Side-chain recognition of SsrA-binding protein by a minibinder

The chemical problem at this site on bacterial SsrA-binding protein is its mixed character. Arginines and lysines lie among exposed hydrophobic side chains and a few acids, on a surface of helices, strands and loops. A partner must cover the nonpolar patches while compensating the polar groups it removes from water.

Target sequence: MNDRIVGRNRKALFKYQIMSRIEAGLVLKGSEVKSLRGGHVGFEDSYAIIRNGEVFLRSLHIAGYDKARGGGHDPVAERKLLLKRHEIRKLEQKVLQKGVTLIPMTVYFKDGWAKVELALATGKRKYDKRRAIMEREQKRDLARVQKMKKRWTG

Starting binder, a helical protein of 94 residues: SEMEEYLIFLENLFNMAENIREEAKENIYSSYTDLRIDFLIDDLTVLAKMAKKKAKTTKDPKRRKFYEELYKEAKELLEEVKKFREEIKKARAQ

All structures and binding outcomes here are computed, and none is measured. Each step makes replacements in the binder and compares the result with the template, the best design up to that point.

Step 1. E4F replaces binder Glu4, which grazes target Thr153 from helix 1. Put simply, the binder is predicted to hold the target about as before, and the template stands. The pose shifts: the new ring only brushes target Asp141, while binder Met3 and Leu7 lose their contacts with the target's C-terminal helix. The ring apparently finds little surface to cover.

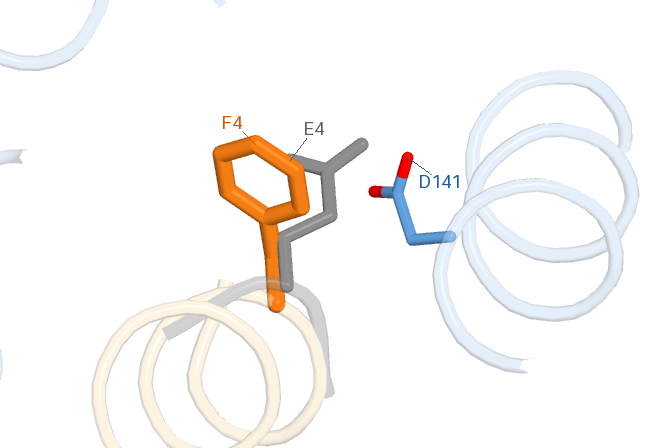
E4F near target Asp141, with the old binder laid onto the new pose; the old side chain is gray, the new one orange and target residues blue. In every panel, a dashed line is a polar contact in that particular model; only those that persist from model to model count as bonds in the text.

Step 2. D42K reverses the charge of Asp42, in helix 2, which forms salt bridges with target Arg8 and Arg10. The predicted outcome is a loss of affinity, and the replacement is dropped. The variant cannot be placed reliably on the target. A likely cause is that lysine brings repulsion where a carboxylate offered attraction.

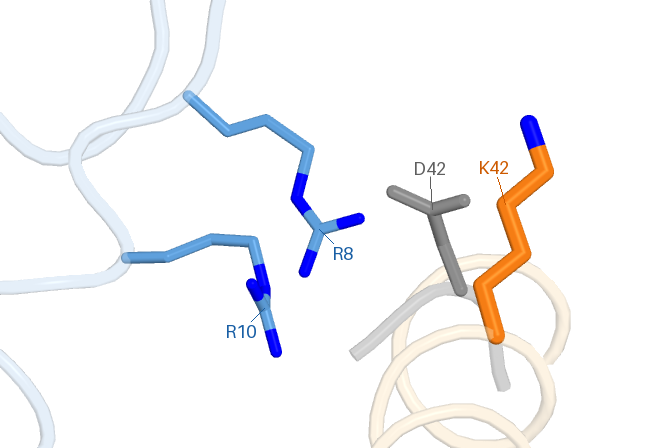
D42K with target Arg8 and Arg10.

Step 3. L7V shortens Leu7, which rests on target Met148 and Lys149. Modelled binding remains comparable, so leucine stays. Valine keeps Lys149 and trades Met148 for target Thr153, suggesting that either aliphatic side chain can serve here.

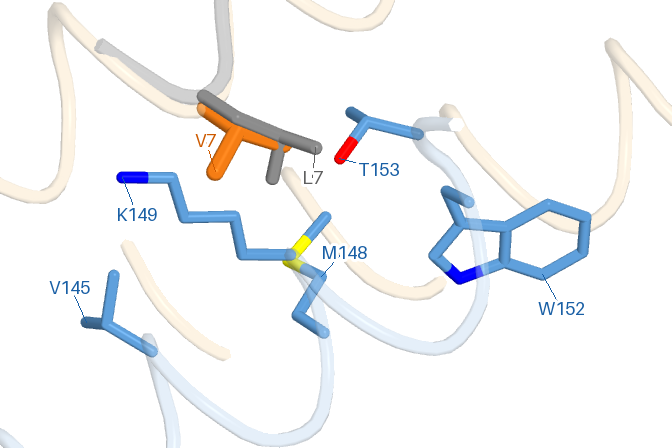
L7V with target Met148, Lys149 and Thr153.

Step 4. F14Q replaces binder Phe14, whose ring lies along target Asp141, Arg144 and Val145. Computed binding stays put, as does the template. Glutamine hydrogen-bonds to the backbone of Asp141 and contacts target Leu142, Arg144 and Val145, while binder Arg21 loses its salt bridge to Asp141. The gains and losses may cancel.

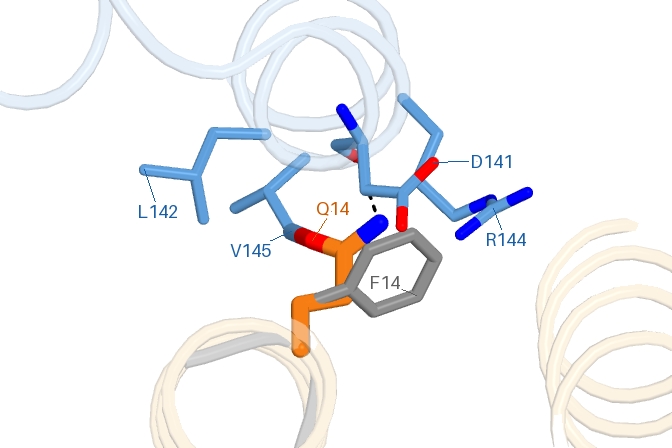
F14Q with target Asp141, Leu142, Arg144 and Val145.

Step 5. I8N puts an amide in place of Ile8, which leans on target Phe14 from helix 1. The binder is predicted to stick more tightly, and this variant becomes the template. Asparagine hydrogen-bonds to the backbone of target Leu13, Phe14 and Tyr16, where a helix gives way to a loop. Helix ends often leave backbone groups unpaired, and an amide can probably satisfy them as isoleucine cannot.

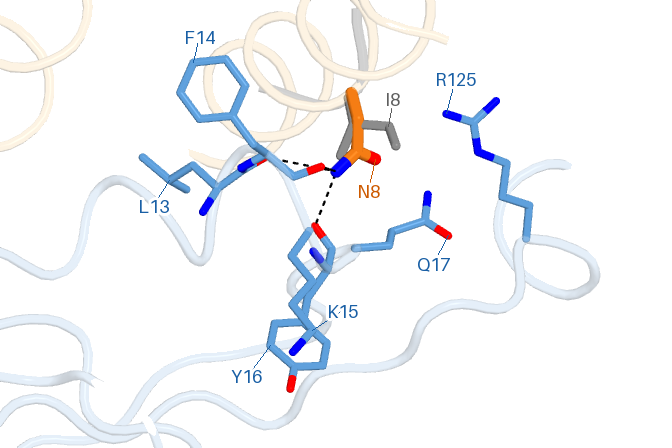
I8N with target Leu13, Phe14 and Tyr16.

Step 6. M16Q replaces Met16, which lies against Arg21 on a target strand. The prediction is a gain of affinity, and Gln16 enters the template. Glutamine preserves the contact and adds a hydrogen bond to that arginine. Its similar length and better acceptor group plausibly explain the gain.

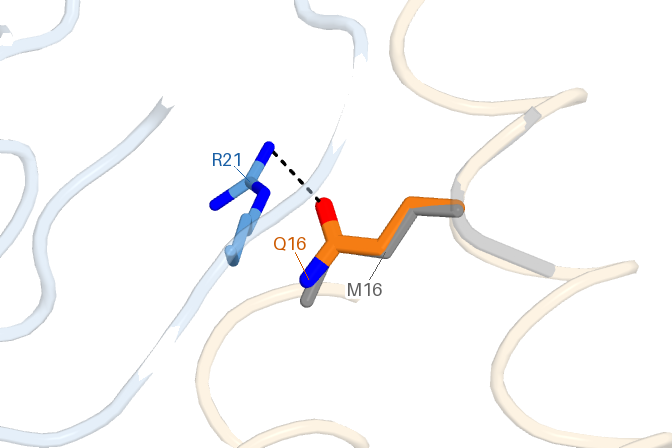
M16Q with target Arg21.

Step 7. N8A/F14S/R21K/F39M alters binder Asn8, bonded to the target backbone; Phe14, beside target Asp141, Arg144 and Val145; Arg21, paired with Asp141; and Phe39, spread over target Ile5, Arg8, Thr106, Tyr108 and Glu117. Predicted binding deteriorates sharply, and the set is discarded. Lys21 keeps the salt bridge, but Ala8 forfeits the hydrogen bonds, Ser14 touches only Asp141, and Met39 misses Tyr108 and Glu117. Step 5 makes the lost amide a suspect, although no single cause is isolated.

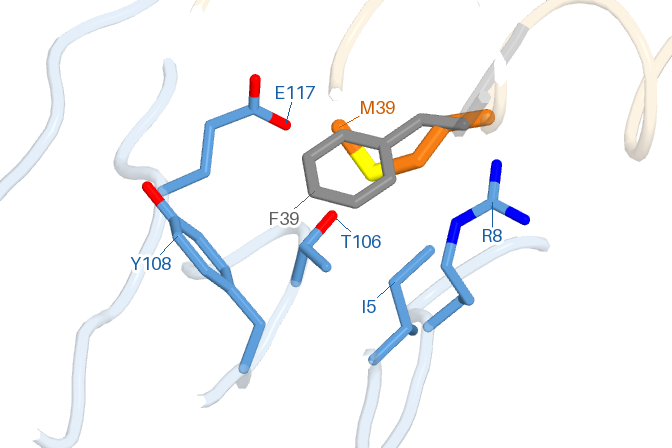
F39M with target Ile5, Arg8, Thr106, Tyr108 and Glu117.

Step 8. E22L replaces binder Glu22, in marginal contact with target Gln138. Computed binding goes down, so glutamate is retained. Leucine makes the same marginal contact, and the contacts do not explain the loss.

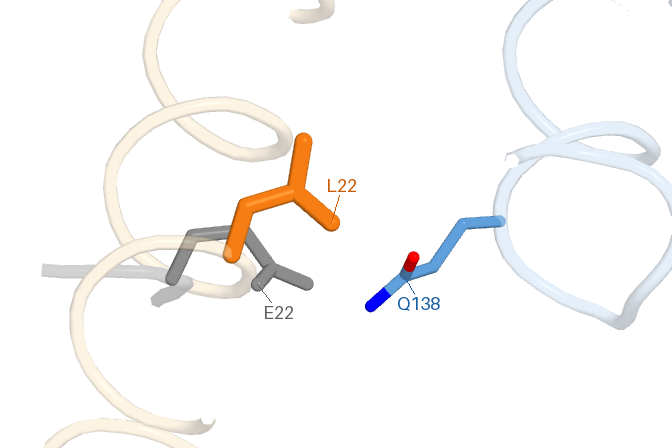
E22L with target Gln138.

Step 9. E5L/L7V/N8H/V46L changes binder Glu5, against target Phe14; Leu7, against target Met148 and Lys149; the backbone-binding Asn8; and Val46, against target Arg10. The binder is expected to stick less tightly, and the template is unchanged. The new aliphatic residues keep their predecessors' partners. His8 touches more side chains, but of the backbone hydrogen bonds it retains only that to target Tyr16. A poorer fit to the backbone may contribute, though the other replacements cannot be excluded.

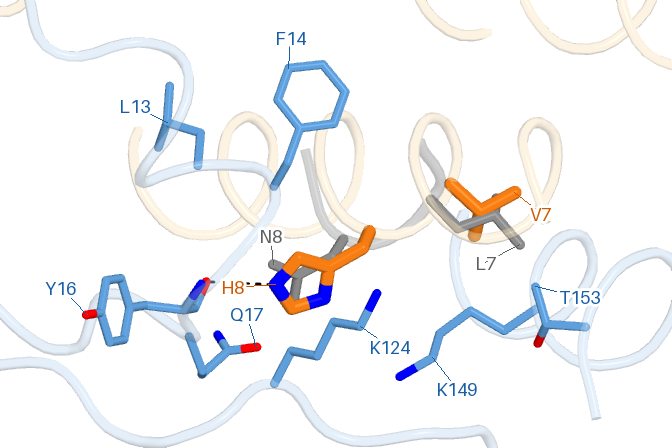
N8H and L7V with target Leu13, Phe14, Tyr16, Gln17, Lys124, Lys149 and Thr153.

Step 10. E18A trims binder Glu18, which sits against the like charge of target Asp141. No real change in affinity is predicted, and the replacement is not adopted. Alanine contacts target Gln138, also through a backbone hydrogen bond, and binder Lys25 pairs with target Glu135. The repulsion it removes seems to have cost little.

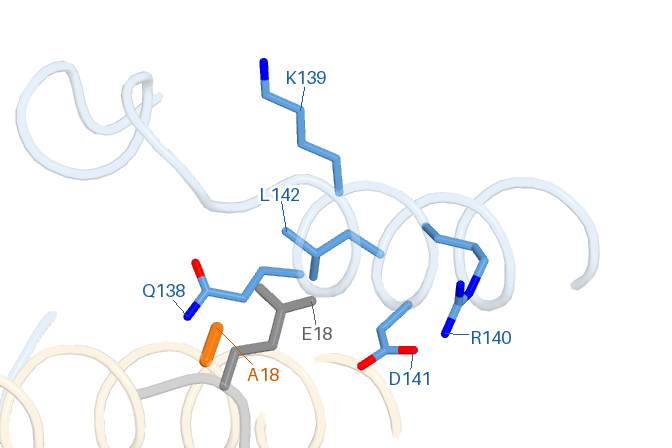
E18A with target Gln138, Lys139 and Asp141.

Step 11. E11Q neutralizes Glu11, which touches target Val145 and pairs with target Lys149. Modelled binding remains comparable, leaving the template as it is. Glutamine keeps the Val145 contact without the salt bridge, so that ion pair probably contributes little.

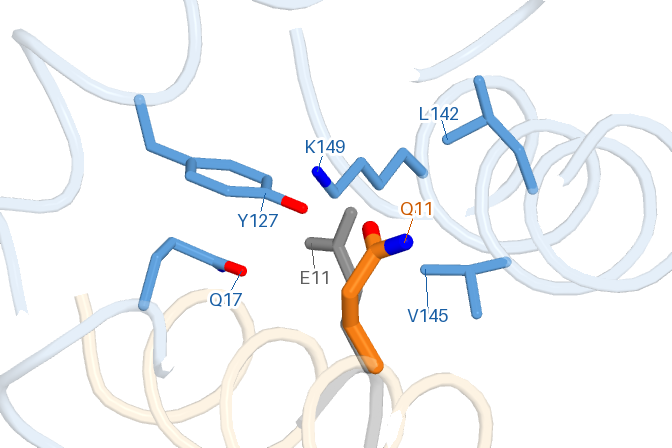
E11Q with target Val145 and Lys149.

Step 12. E11I puts a branched hydrocarbon in place of the same glutamate, beside target Val145 and Lys149. Predicted binding holds steady, and Glu11 remains. Isoleucine also touches Val145, while binder Glu18 gains a salt bridge to target Lys139. Position 11 appears tolerant of charged, polar and nonpolar side chains.

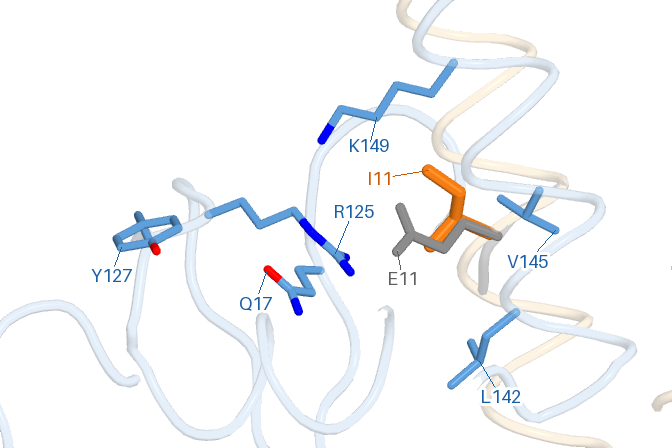
E11I with target Val145 and Lys149.

Step 13. F9M replaces Phe9, which covers target Leu13 and Phe14 and shares a backbone hydrogen bond with Leu13. In the model the binder grips more tightly, and Met9 joins the template. Methionine keeps these contacts and reaches target Arg10; elsewhere, binder Ser31 hydrogen-bonds to target Lys110. A flexible chain may follow this surface better than a rigid ring.

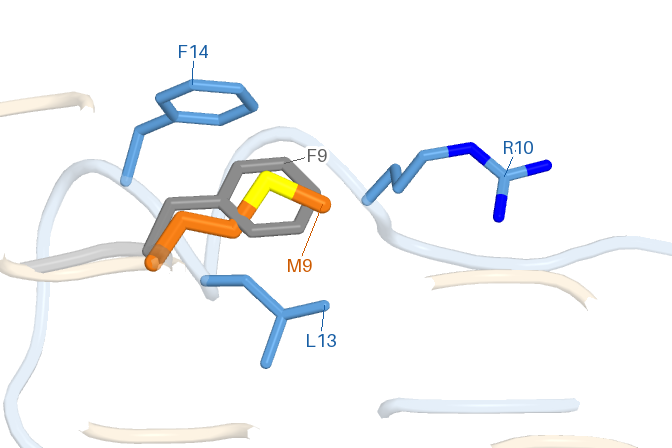
F9M with target Arg10, Leu13 and Phe14.

Step 14. E69D shortens Glu69, in helix 3, which lies against target Met148 and Arg151, pairs with that arginine and hydrogen-bonds to target Trp152. A loss of affinity is predicted, so Glu69 is kept. Aspartate preserves the polar interactions but loses the packing, and the Ser31 hydrogen bond also disappears. Glutamate's extra methylene probably supplies useful contact.

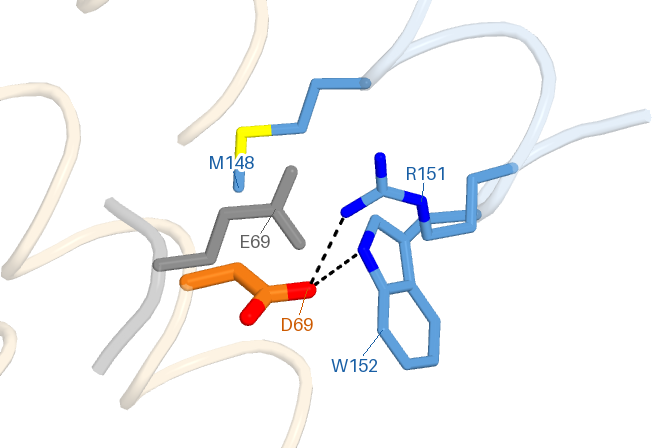
E69D with target Met148, Arg151 and Trp152.

Step 15. D43Q removes the charge of Asp43, which bridges target Arg8 and Arg10 and touches target Leu13. Computed binding deteriorates greatly, and the variant is set aside. No dependable arrangement of the complex emerges. As in step 2, the arginines seem to need a carboxylate, although the added length could also matter.

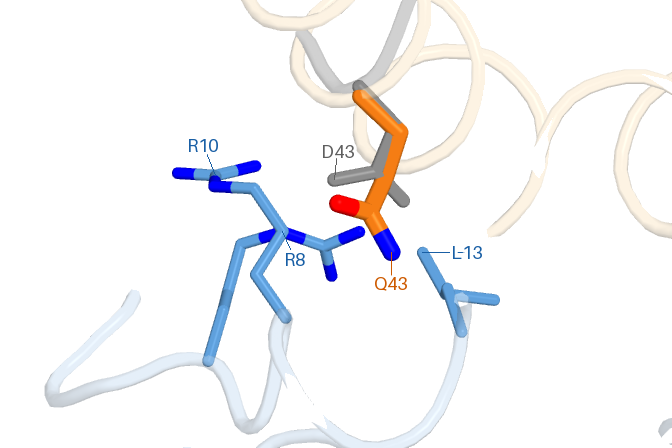
D43Q with target Arg8, Arg10 and Leu13, the variant laid onto the earlier design's pose.

Step 16. Y32F/R36Q/F39T/D42E remodels helix 2. Tyr32 contacts target Glu23 and Glu117, Arg36 skims Glu117, Phe39 spans the strand surface from target Ile5 to Tyr108, and Asp42 pairs with target Arg8 and Arg10. Predicted binding goes up, and the whole set is carried forward. Phe32 adds target Arg21 and Ile22, Gln36 remains peripheral, Thr39 touches only Arg8, and Glu42 keeps the salt bridges. Better seating against the strands is plausible, but no replacement can be credited alone. The broad contact of Phe39 appears dispensable in this combination.

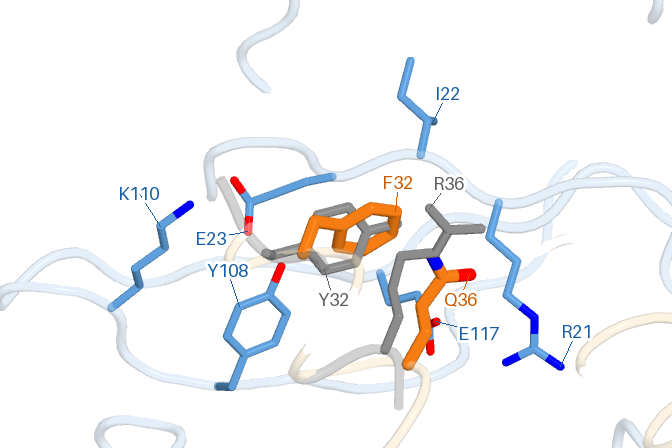
Y32F and R36Q with target Arg21, Ile22, Glu23 and Glu117.

Step 17. E18Y/F32W/L35F/L70F installs larger aromatics at binder Glu18, near target Lys139 and Asp141; Phe32, on target Arg21, Ile22, Glu23 and Glu117; Leu35, on target Ile5 and Tyr108; and Leu70, just within reach of target Met148. The binder is predicted to stick far less tightly, and the template stands. Its position on the target becomes uncertain. Crowding is a possible cause, but no contacts are available to identify a culprit.

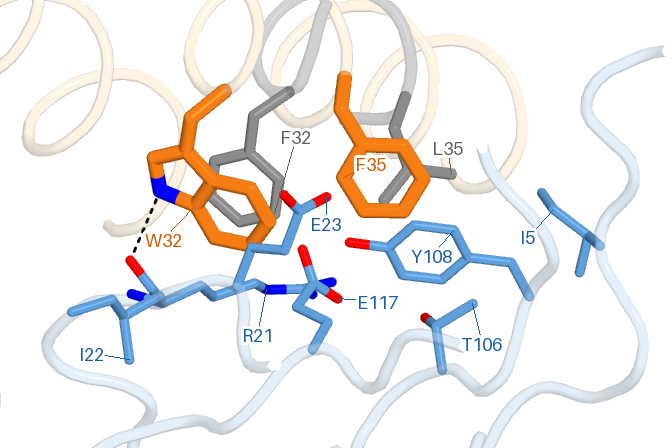
F32W and L35F with target Ile5, Arg21, Ile22, Glu23, Tyr108 and Glu117.

The best design is the template from step 16, carrying I8N/F9M/M16Q/Y32F/R36Q/F39T/D42E. It is predicted to bind far better than the starting binder, with a confidently modelled interface.

Final sequence: SEMEEYLNMLENLFNQAENIREEAKENIYSSFTDLQIDTLIEDLTVLAKMAKKKAKTTKDPKRRKFYEELYKEAKELLEEVKKFREEIKKARAQ

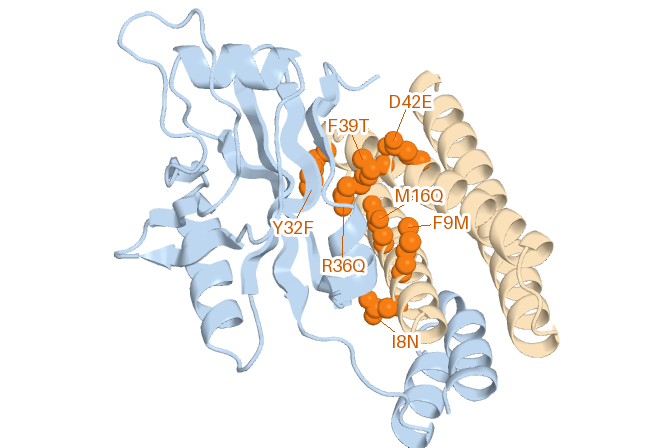
The final complex, with the target pale blue, the binder pale orange and side chains that differ from the start as orange spheres.

The predictions favor a binder that meets target Arg8 and Arg10 with carboxylates at positions 42 and 43. On helix 1 they favor asparagine at 8, which joins Asn12 in bonding to the target backbone around Leu13 and Tyr16; flexible methionine at 9, over target Leu13 and Phe14; and glutamine at 16, facing target Arg21. On helix 3, glutamate at 69 has the length and charge to engage target Met148, Arg151 and Trp152. In the best model, Phe32 and Leu35 cover the target's strands, Phe66 lies on Met148 and Trp152, and acids at 73, 76 and 80 surround target Arg144, though none of these is tested singly.

Binder positions 4, 7, 11, 14 and 18 tolerate the single replacements tried, without predicted gain. The models disfavor a positive charge at 42, a neutral amide at 43, a shorter acid at 69, leucine at 22, the combinations that remove Asn8, and the joint introduction of bulky aromatics at 18, 32, 35 and 70.